# Fitting a minibinder to a tetratricopeptide repeat protein

The surface this binder covers is a helical stretch of a tetratricopeptide repeat protein from Eubacteriales. It offers mixed chemistry: positively charged lysines at one end, glutamines and a tyrosine in the middle, and greasy methionines toward the other end.

The target sequence: MELNDKVYDEIKQRSARGNELADSEYYREALNEFKKALELLPQPVYKWEASTWLYASIGDMYFQLNDYSDSLDSFLQAQKCPDGLGNPFICVRIGECFFELGNIEKAKQYLMQAYMLEGEKIFLDADPKYLALILPLV

The starting binder, 75 residues long: MTWEDFTPHEQKLIRLYLPLFGVTDEAEVRRVAVEVMRRHGYADGIPEELRQRHGGPLFYKAPEEVEETVRDLRA

Here is the predicted structure of the unmutated complex.
């Protein structure tokens, strides 16, 4: 159940590089680093705590690139990984992706769940349209 | 676990949330809410630490699991 130390160290190094690239708004390059880190994890990938934050990081990069289909797929994978279920950041991003993809029914379900987890604060840094969708329901 | 294990605030939020899944009858709302929590391992109630750690009333983990529970209880 433990990762090899060299594998773990390389995942950490690539993730740190990915974060630096994302902070500088090099989203495609950050995405590549996070994907390379994810590829180092032994099967089944969904068992590892690192998979949760790697899939979430990949999802966030796709979101910044406006690739909402691949963003959604990545956040749905993160949700299946350890501690991903009920994570407010993952939840709100899934809802936002469904919104952008035109699935308003699913957007409402996920955005409302994020609201129930954290209230309005999870929406403060996002486009105001997402909170506006669920405010009439509460 | 029973419906009364939810706080009044949580009960209010559940009544706002479950209609998004087509569940509007009060008896069904209560059955679905309790069964979702049982399926997630909270059959004996919600630990206070979980409520405080998550910053509010949290009893549902994913909309798909709510949909599955509704489908199963209506079958």
């Amino acid at each position: 159940m433990e990762l090899n130390d060299k594998v773990y160290d390389e995942i950490k190094q690539r993730s740190a590089r990915g974060n630096e690239l994302a902070d500088s708004e090099y989203y495609r390059e950050a995405l590549n680093e996070f994907k390379k880190a994810l590829e180092l994890l032994p099967q089944p990938v969904y068992k590892w705590e690192a998979s949760t934050w790697l899939y979430a990081s990949i999802g966030d990069m796709y979101f910044q690139l406006n690739d909402y289909s691949d963003s959604l797929d990545s956040f749905l994978q993160a949700q299946k990984c350890p501690d991903g279920l009920g994570n407010p950041f993952i939840c709100v991003r899934i809802g936002e992706c469904f919104f952008e993809l035109g699935n308003i029914e699913k957007a409402k379900q996920y955005l409302m769940q994020a609201y129930m987890l954290e209230g309005e604060k999870i929406f403060l840094d996002a486009d105001p349209k997402y909170l506006a969708l669920i405010l009439p329901l509460v | 676990m029973t419906w009364e294990d939810f706080t009044p605030h949580e009960q209010k939020l559940i009544r706002l949330y479950l209609p998004l899944f087509g569940v509007t009858d009060e008896a069904e709302v209560r059955r679905v809410a309790v069964e979702v929590m049982r399926r997630h391992g909270y059959a004996d109630g919600i630990p206070e630490e979980l409520r405080q750690r998550h910053g509010g009333p949290l009893f549902y983990k994913a909309p798909e699991e709510v949909e599955e529970t509704v489908r199963d209880l209506r079958a």

At the outset, the binder's first helix lays L13, Y17, L20 and F21 across target K108, Q109, M112, Q113 and M116. A binder loop adds F59 and K61, while helix 4 brings P63, E64 and E67 up to target K106, Q109 and Y110.

Every structure and outcome here reflects a computational model's view of the interface, and none comes from the lab. In each step, a script makes a mutation in the best design so far, which I call the reference.

## Step 1: E67D

Against the target, the E67D form is predicted to perform on a par with the reference. In helix 4, E67 forms a salt bridge with target K106. Aspartate keeps the charge but is one carbon shorter, and it holds no steady contact. That particular bridge seems dispensable here, but with nothing gained, E67 stays.

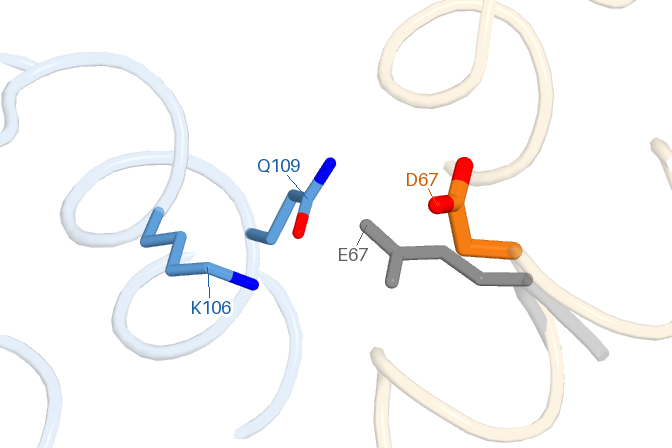
E67D beside target K106 and Q109, with the old side chain in gray, the new one in orange and target residues in blue. These views use one predicted model apiece and draw its polar contacts as dashes; the text counts only contacts that most of the models share.

## Step 2: H40F

I'd call H40F a predicted winner for binding the target. Neither histidine nor phenylalanine makes a lasting target contact from this helix 2 position, although binder E64 gains a salt bridge to target K106. Any benefit appears indirect, and the contacts don't reveal its route. H40F joins the reference.

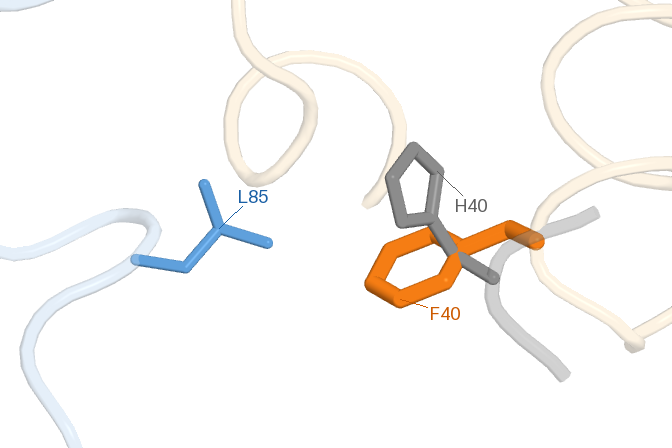
H40F, shown with target L85.

## Step 3: F59L

For the F59L variant, the modelled interface binds worse. In the loop, F59 rests against target M116 and L117 and makes a backbone hydrogen bond to Q113. Leucine keeps none of this. Binder L16, H54 and G55 also lose contacts with M116 or L117, though Y17 gains one with M116. The ring may be bracing the loop in this design, and F59 is retained.

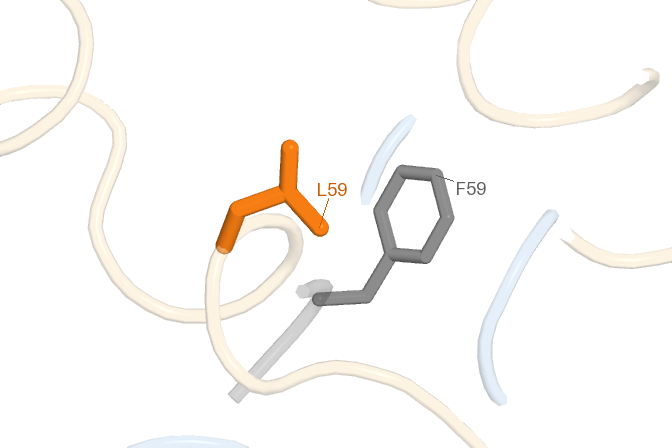
F59L, with the old binder laid onto the new pose and no target residue near enough to draw.

## Step 4: E64D

Carrying E64D, the design is expected to be a weaker binder than the reference. From helix 4, E64 pairs with target K106 while leaning on Y110 and hydrogen bonding to it. Aspartate preserves the salt bridge but lets go of the tyrosine, suggesting that reach matters as well as charge. E64 stays.

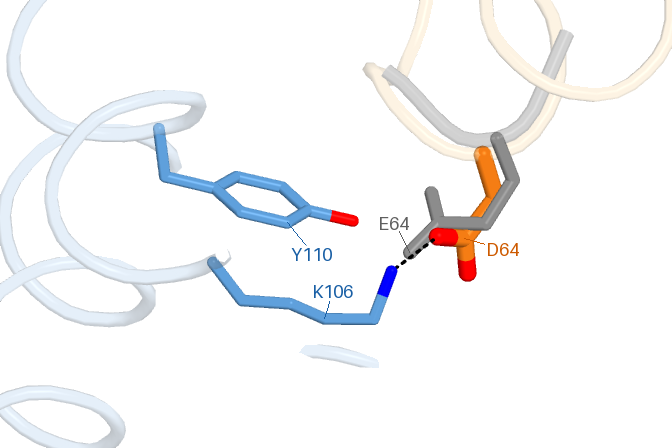
E64D with target K106 and Y110.

## Step 5: H54R

The H54R variant is computed to bind the target less strongly than the reference. Loop residue H54 nestles against target M116 and L117, with a hydrogen bond between its backbone and that of L117. Arginine touches L117 and E118 instead, but forms no salt bridge with the glutamate. The backbone bond disappears, as does the one from binder G55 to target M116, so the longer side chain may displace the loop. The mutation is dropped.

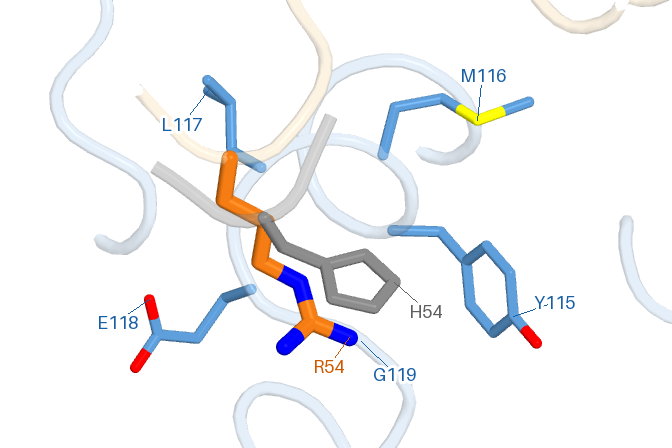
H54R alongside target residues Y115 through G119.

## Step 6: E67Q

Predicted binding to the target after E67Q: sharply reduced. Glutamine has about the size of glutamate but lacks the charge for a salt bridge with target K106, and the model can no longer place the binder with confidence. Since aspartate is tolerated without a steady bridge, negative charge in this area may matter more than the specific pairing. E67 remains.

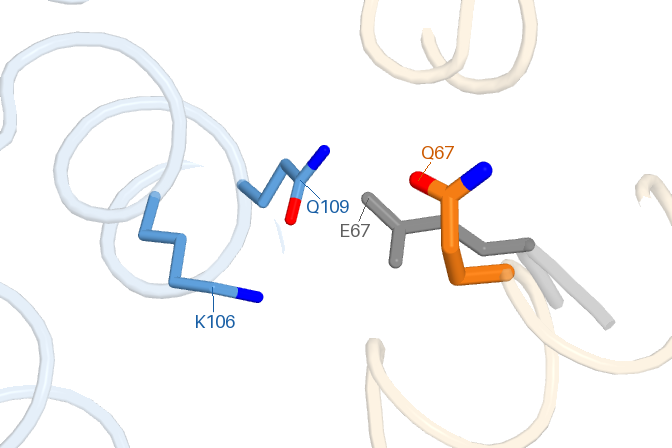
E67Q near target K106 and Q109.

## Step 7: A62W

Against the target, the A62W form performs far worse than the reference in the prediction. A62, in the loop just before helix 4, only grazes target Q79, L85, Y110 and Q113. With tryptophan, no reliable bound arrangement emerges. Those light contacts probably outline a space too tight for a double ring, and alanine is kept.

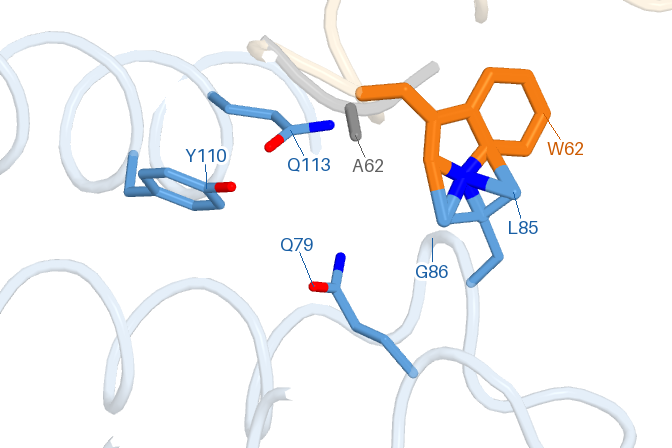
A62W among target Q79, L85, G86, Y110 and Q113.

## Step 8: H54A

I'd call H54A a loser for predicted binding. Alanine still touches target L117, but gives up histidine's contact with M116 and the backbone bond to L117. Binder Y60 picks up a contact with L117, apparently too little to compensate. A methyl group seems unable to seat the loop as histidine does, and the reference stands.

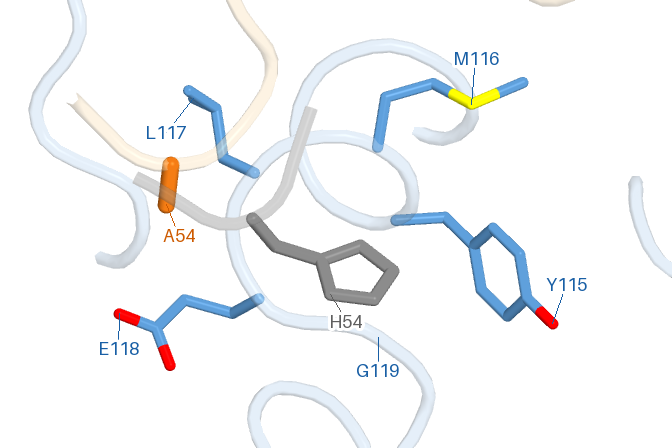
H54A with the target stretch from Y115 to G119.

## Step 9: H54V

For the H54V variant, the computed interface binds far worse. Like alanine, valine keeps only the side of the contact that rests on target L117, and this time binder F59 loses its hold on that leucine. Branching close to the backbone may strain the loop, though the contacts alone don't explain so large a drop. H54 stays.

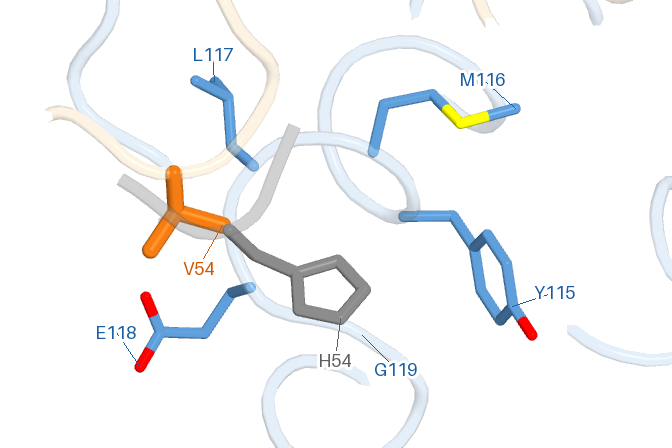
H54V next to target Y115 through G119.

## Step 10: P63F

Carrying P63F, the design is predicted to be a much weaker binder than the reference. P63 sits at the start of helix 4, tucked against target Q109 and Y110. With phenylalanine, the binder's placement becomes uncertain. Proline is compact and suits the first turn of a helix, so the swap could spoil both fit and backbone shape. It is discarded.

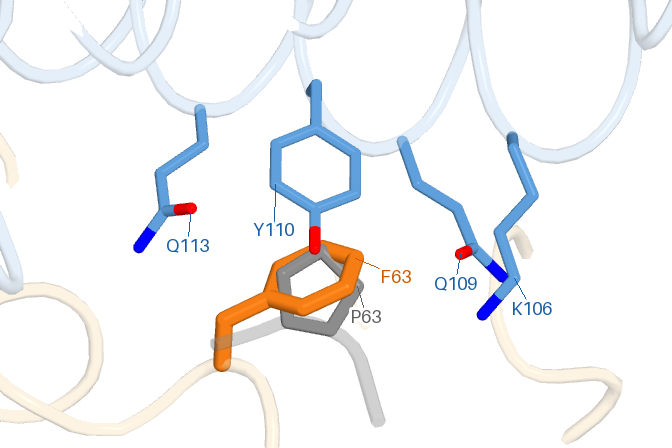
P63F with target K106, Q109, Y110 and Q113.

## Step 11: P63Y

In the model, the P63Y variant binds the target far less strongly than the reference. Proline's fit against target Q109 and Y110 again gives way to a complex too uncertain to interpret. Tyrosine's hydroxyl could in principle bond to these polar neighbours, but it doesn't appear to rescue a large ring here. P63 is retained.

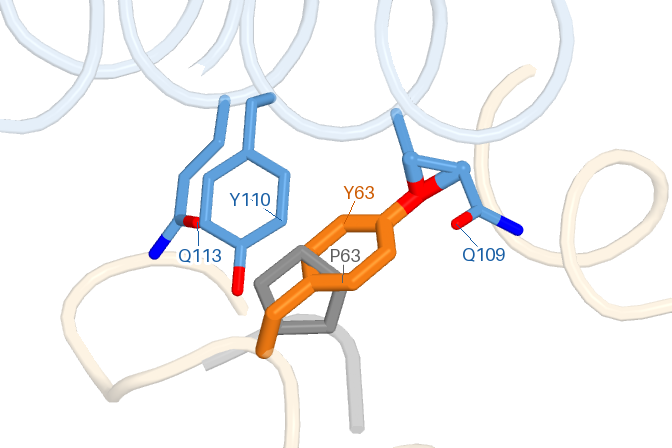
P63Y beside target Q109, Y110 and Q113.

## Step 12: K61F

Predicted binding to the target after K61F: greatly improved. Loop residue K61 makes a backbone hydrogen bond to target Q113, whereas phenylalanine merely brushes Q113 and M116.

The larger changes lie elsewhere. On helix 1, Y17 gains contacts with target Q109 and M116, and L20 reaches target L137. Meanwhile, binder L16, G55 and F59 all release M116. My inference is that replacing a flexible, charged side chain with a hydrophobic ring rearranges the loop and lets helix 1 settle more fully onto the target. K61F is carried forward alongside H40F.

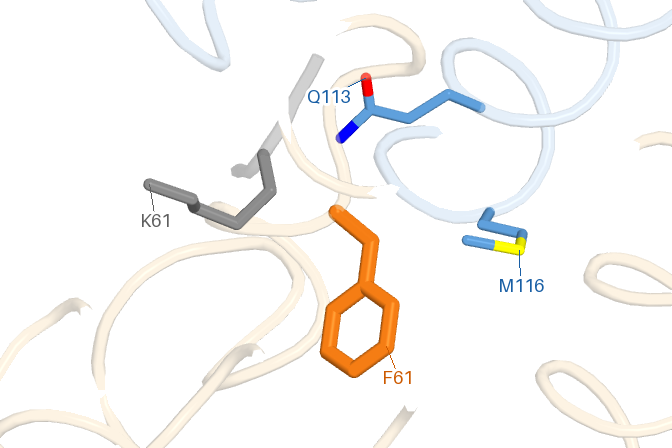
K61F with target Q113 and M116.

## Step 13: Y17F

Against the target, the Y17F form is expected to perform about as well as the reference. Either ring lies across target Q109, M112, Q113 and M116, which suggests that this helix 1 position works through its aromatic surface and has little need of the hydroxyl. Binder L58 loses a backbone bond to target Q113, and E64 loses a hydrogen bond to target Q79 and its packing against Y110, at no evident cost. Y17 stays.

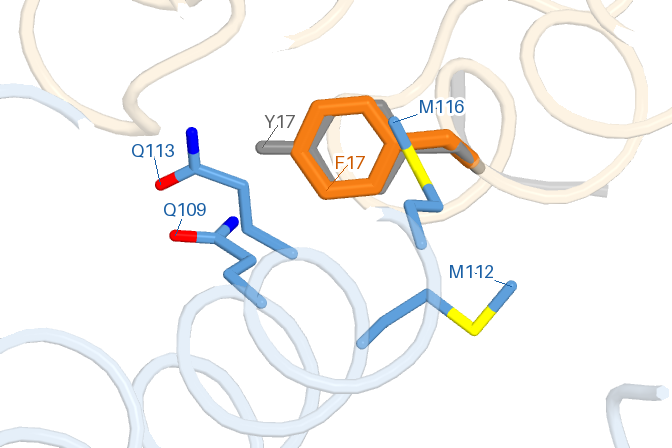
Y17F with target Q109, M112, Q113 and M116.

## Step 14: F59L

I'd call F59L a predicted winner this time. In the current reference, F59 lies against target L85 and G86, having left its earlier place on M116 and L117. Leucine only skims L85, G86, Q113 and L117, but its binder neighbour Y60 now settles onto L85, perhaps because the smaller side chain makes room.

The same mutation hurts in step 3, and the two backgrounds differ only by K61F. That change seems to relieve F59 of its old job. F59L enters the reference.

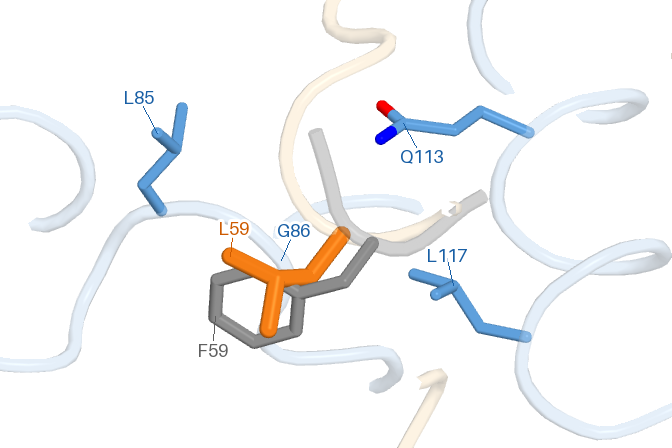
F59L among target L85, G86, Q113 and L117.

## Step 15: P63L

For the P63L variant, the interface is predicted to bind far worse. Leucine keeps proline's contacts with target Q109 and Y110, while binder Y17 slips off Q109. That modest change hardly accounts for the drop. Taken with the aromatic replacements, it hints that proline's small size or rigid backbone is what counts. P63 remains.

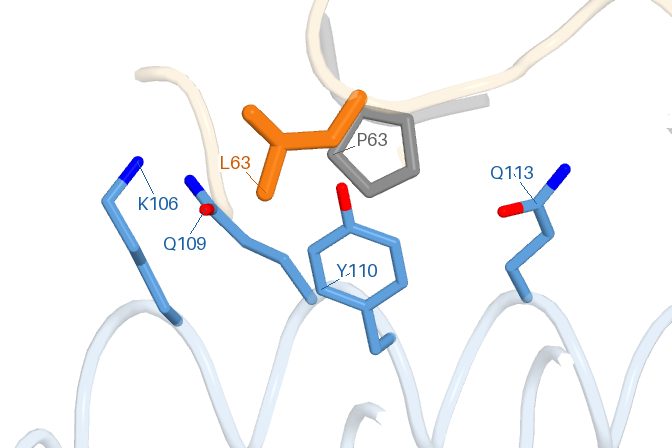
P63L near target K106, Q109, Y110 and Q113.

## Step 16: M37F

Carrying M37F, the design is modelled as a weaker binder than the reference. Neither side chain engages the target steadily from this spot in helix 2, so the contacts offer no explanation. A rigid ring might disturb the binder's own packing. M37 is kept.

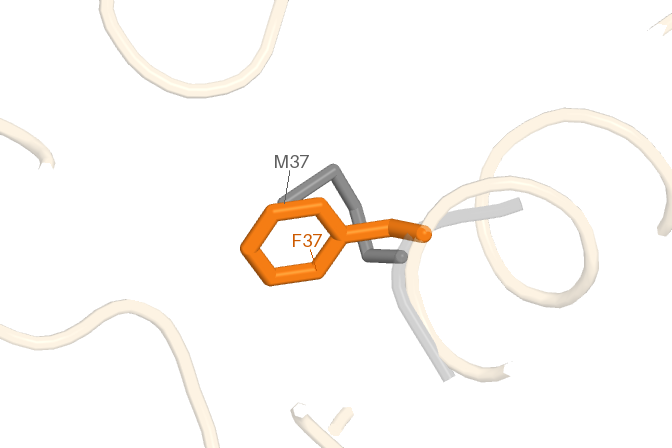
M37F, with no target residue close enough to show.

## Step 17: L16Q

The L16Q variant is predicted to bind the target about as strongly as the reference. On helix 1, L16 touches target M112 and V138. Glutamine keeps only V138, while binder L13 gains a contact with target Y115. The loss and gain may offset each other, and the mutation is not adopted.

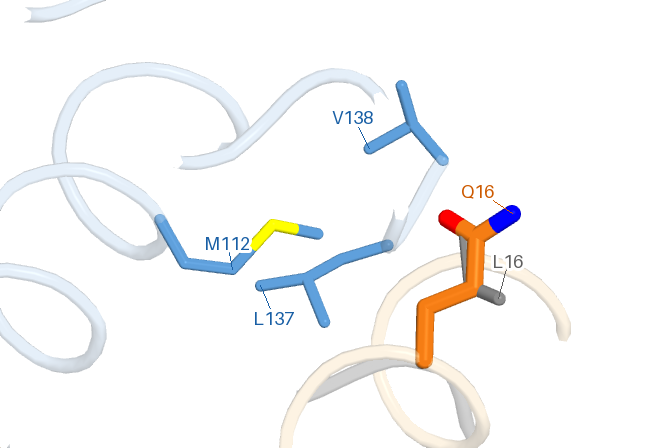
L16Q beside target M112, L137 and V138.

## The final design: H40F + F59L + K61F

The best design overall is: MTWEDFTPHEQKLIRLYLPLFGVTDEAEVRRVAVEVMRRFGYADGIPEELRQRHGGPLLYFAPEEVEETVRDLRA

With H40F + F59L + K61F, it is predicted to bind far better than the starting design, and its interface is modelled with confidence. Binder F40, which has no steady partner when first introduced, now joins Y60 against target L85. Binder H54 now rests on target P88 and hydrogen bonds to E118 and the backbone of L117.

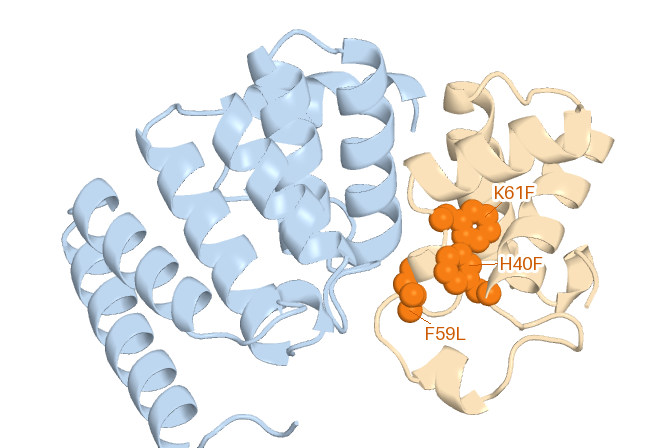
The whole final complex, with the target in pale blue, the binder in pale orange and the side chains changed by H40F + F59L + K61F as orange spheres.

## What this target wants from a binder

The predictions favor a hydrophobic face on helix 1, where L13, L16, Y17, L20 and F21 cover the target around Q109, M112 and M116 and extend to L137 and V138. Position 17 accepts tyrosine or phenylalanine, and position 16 tolerates glutamine.

On helix 4, they favor proline at 63 against target Q109 and Y110, a glutamate at 64 long enough to reach Y110, and a negative charge at 67 near target K106. Avoid larger side chains at 63, tryptophan at 62, shortening 64 or neutralizing 67.

In the loop, they favor histidine at 54 over arginine, alanine or valine, and phenylalanine over lysine at 61. Leucine at 59 is preferred only once F61 is present. On helix 2, phenylalanine is favored at 40 but not at 37. None of the adopted side chains grips the target firmly on arrival, so the predictions seem to reward keeping the direct contacts while tuning the residues that position them.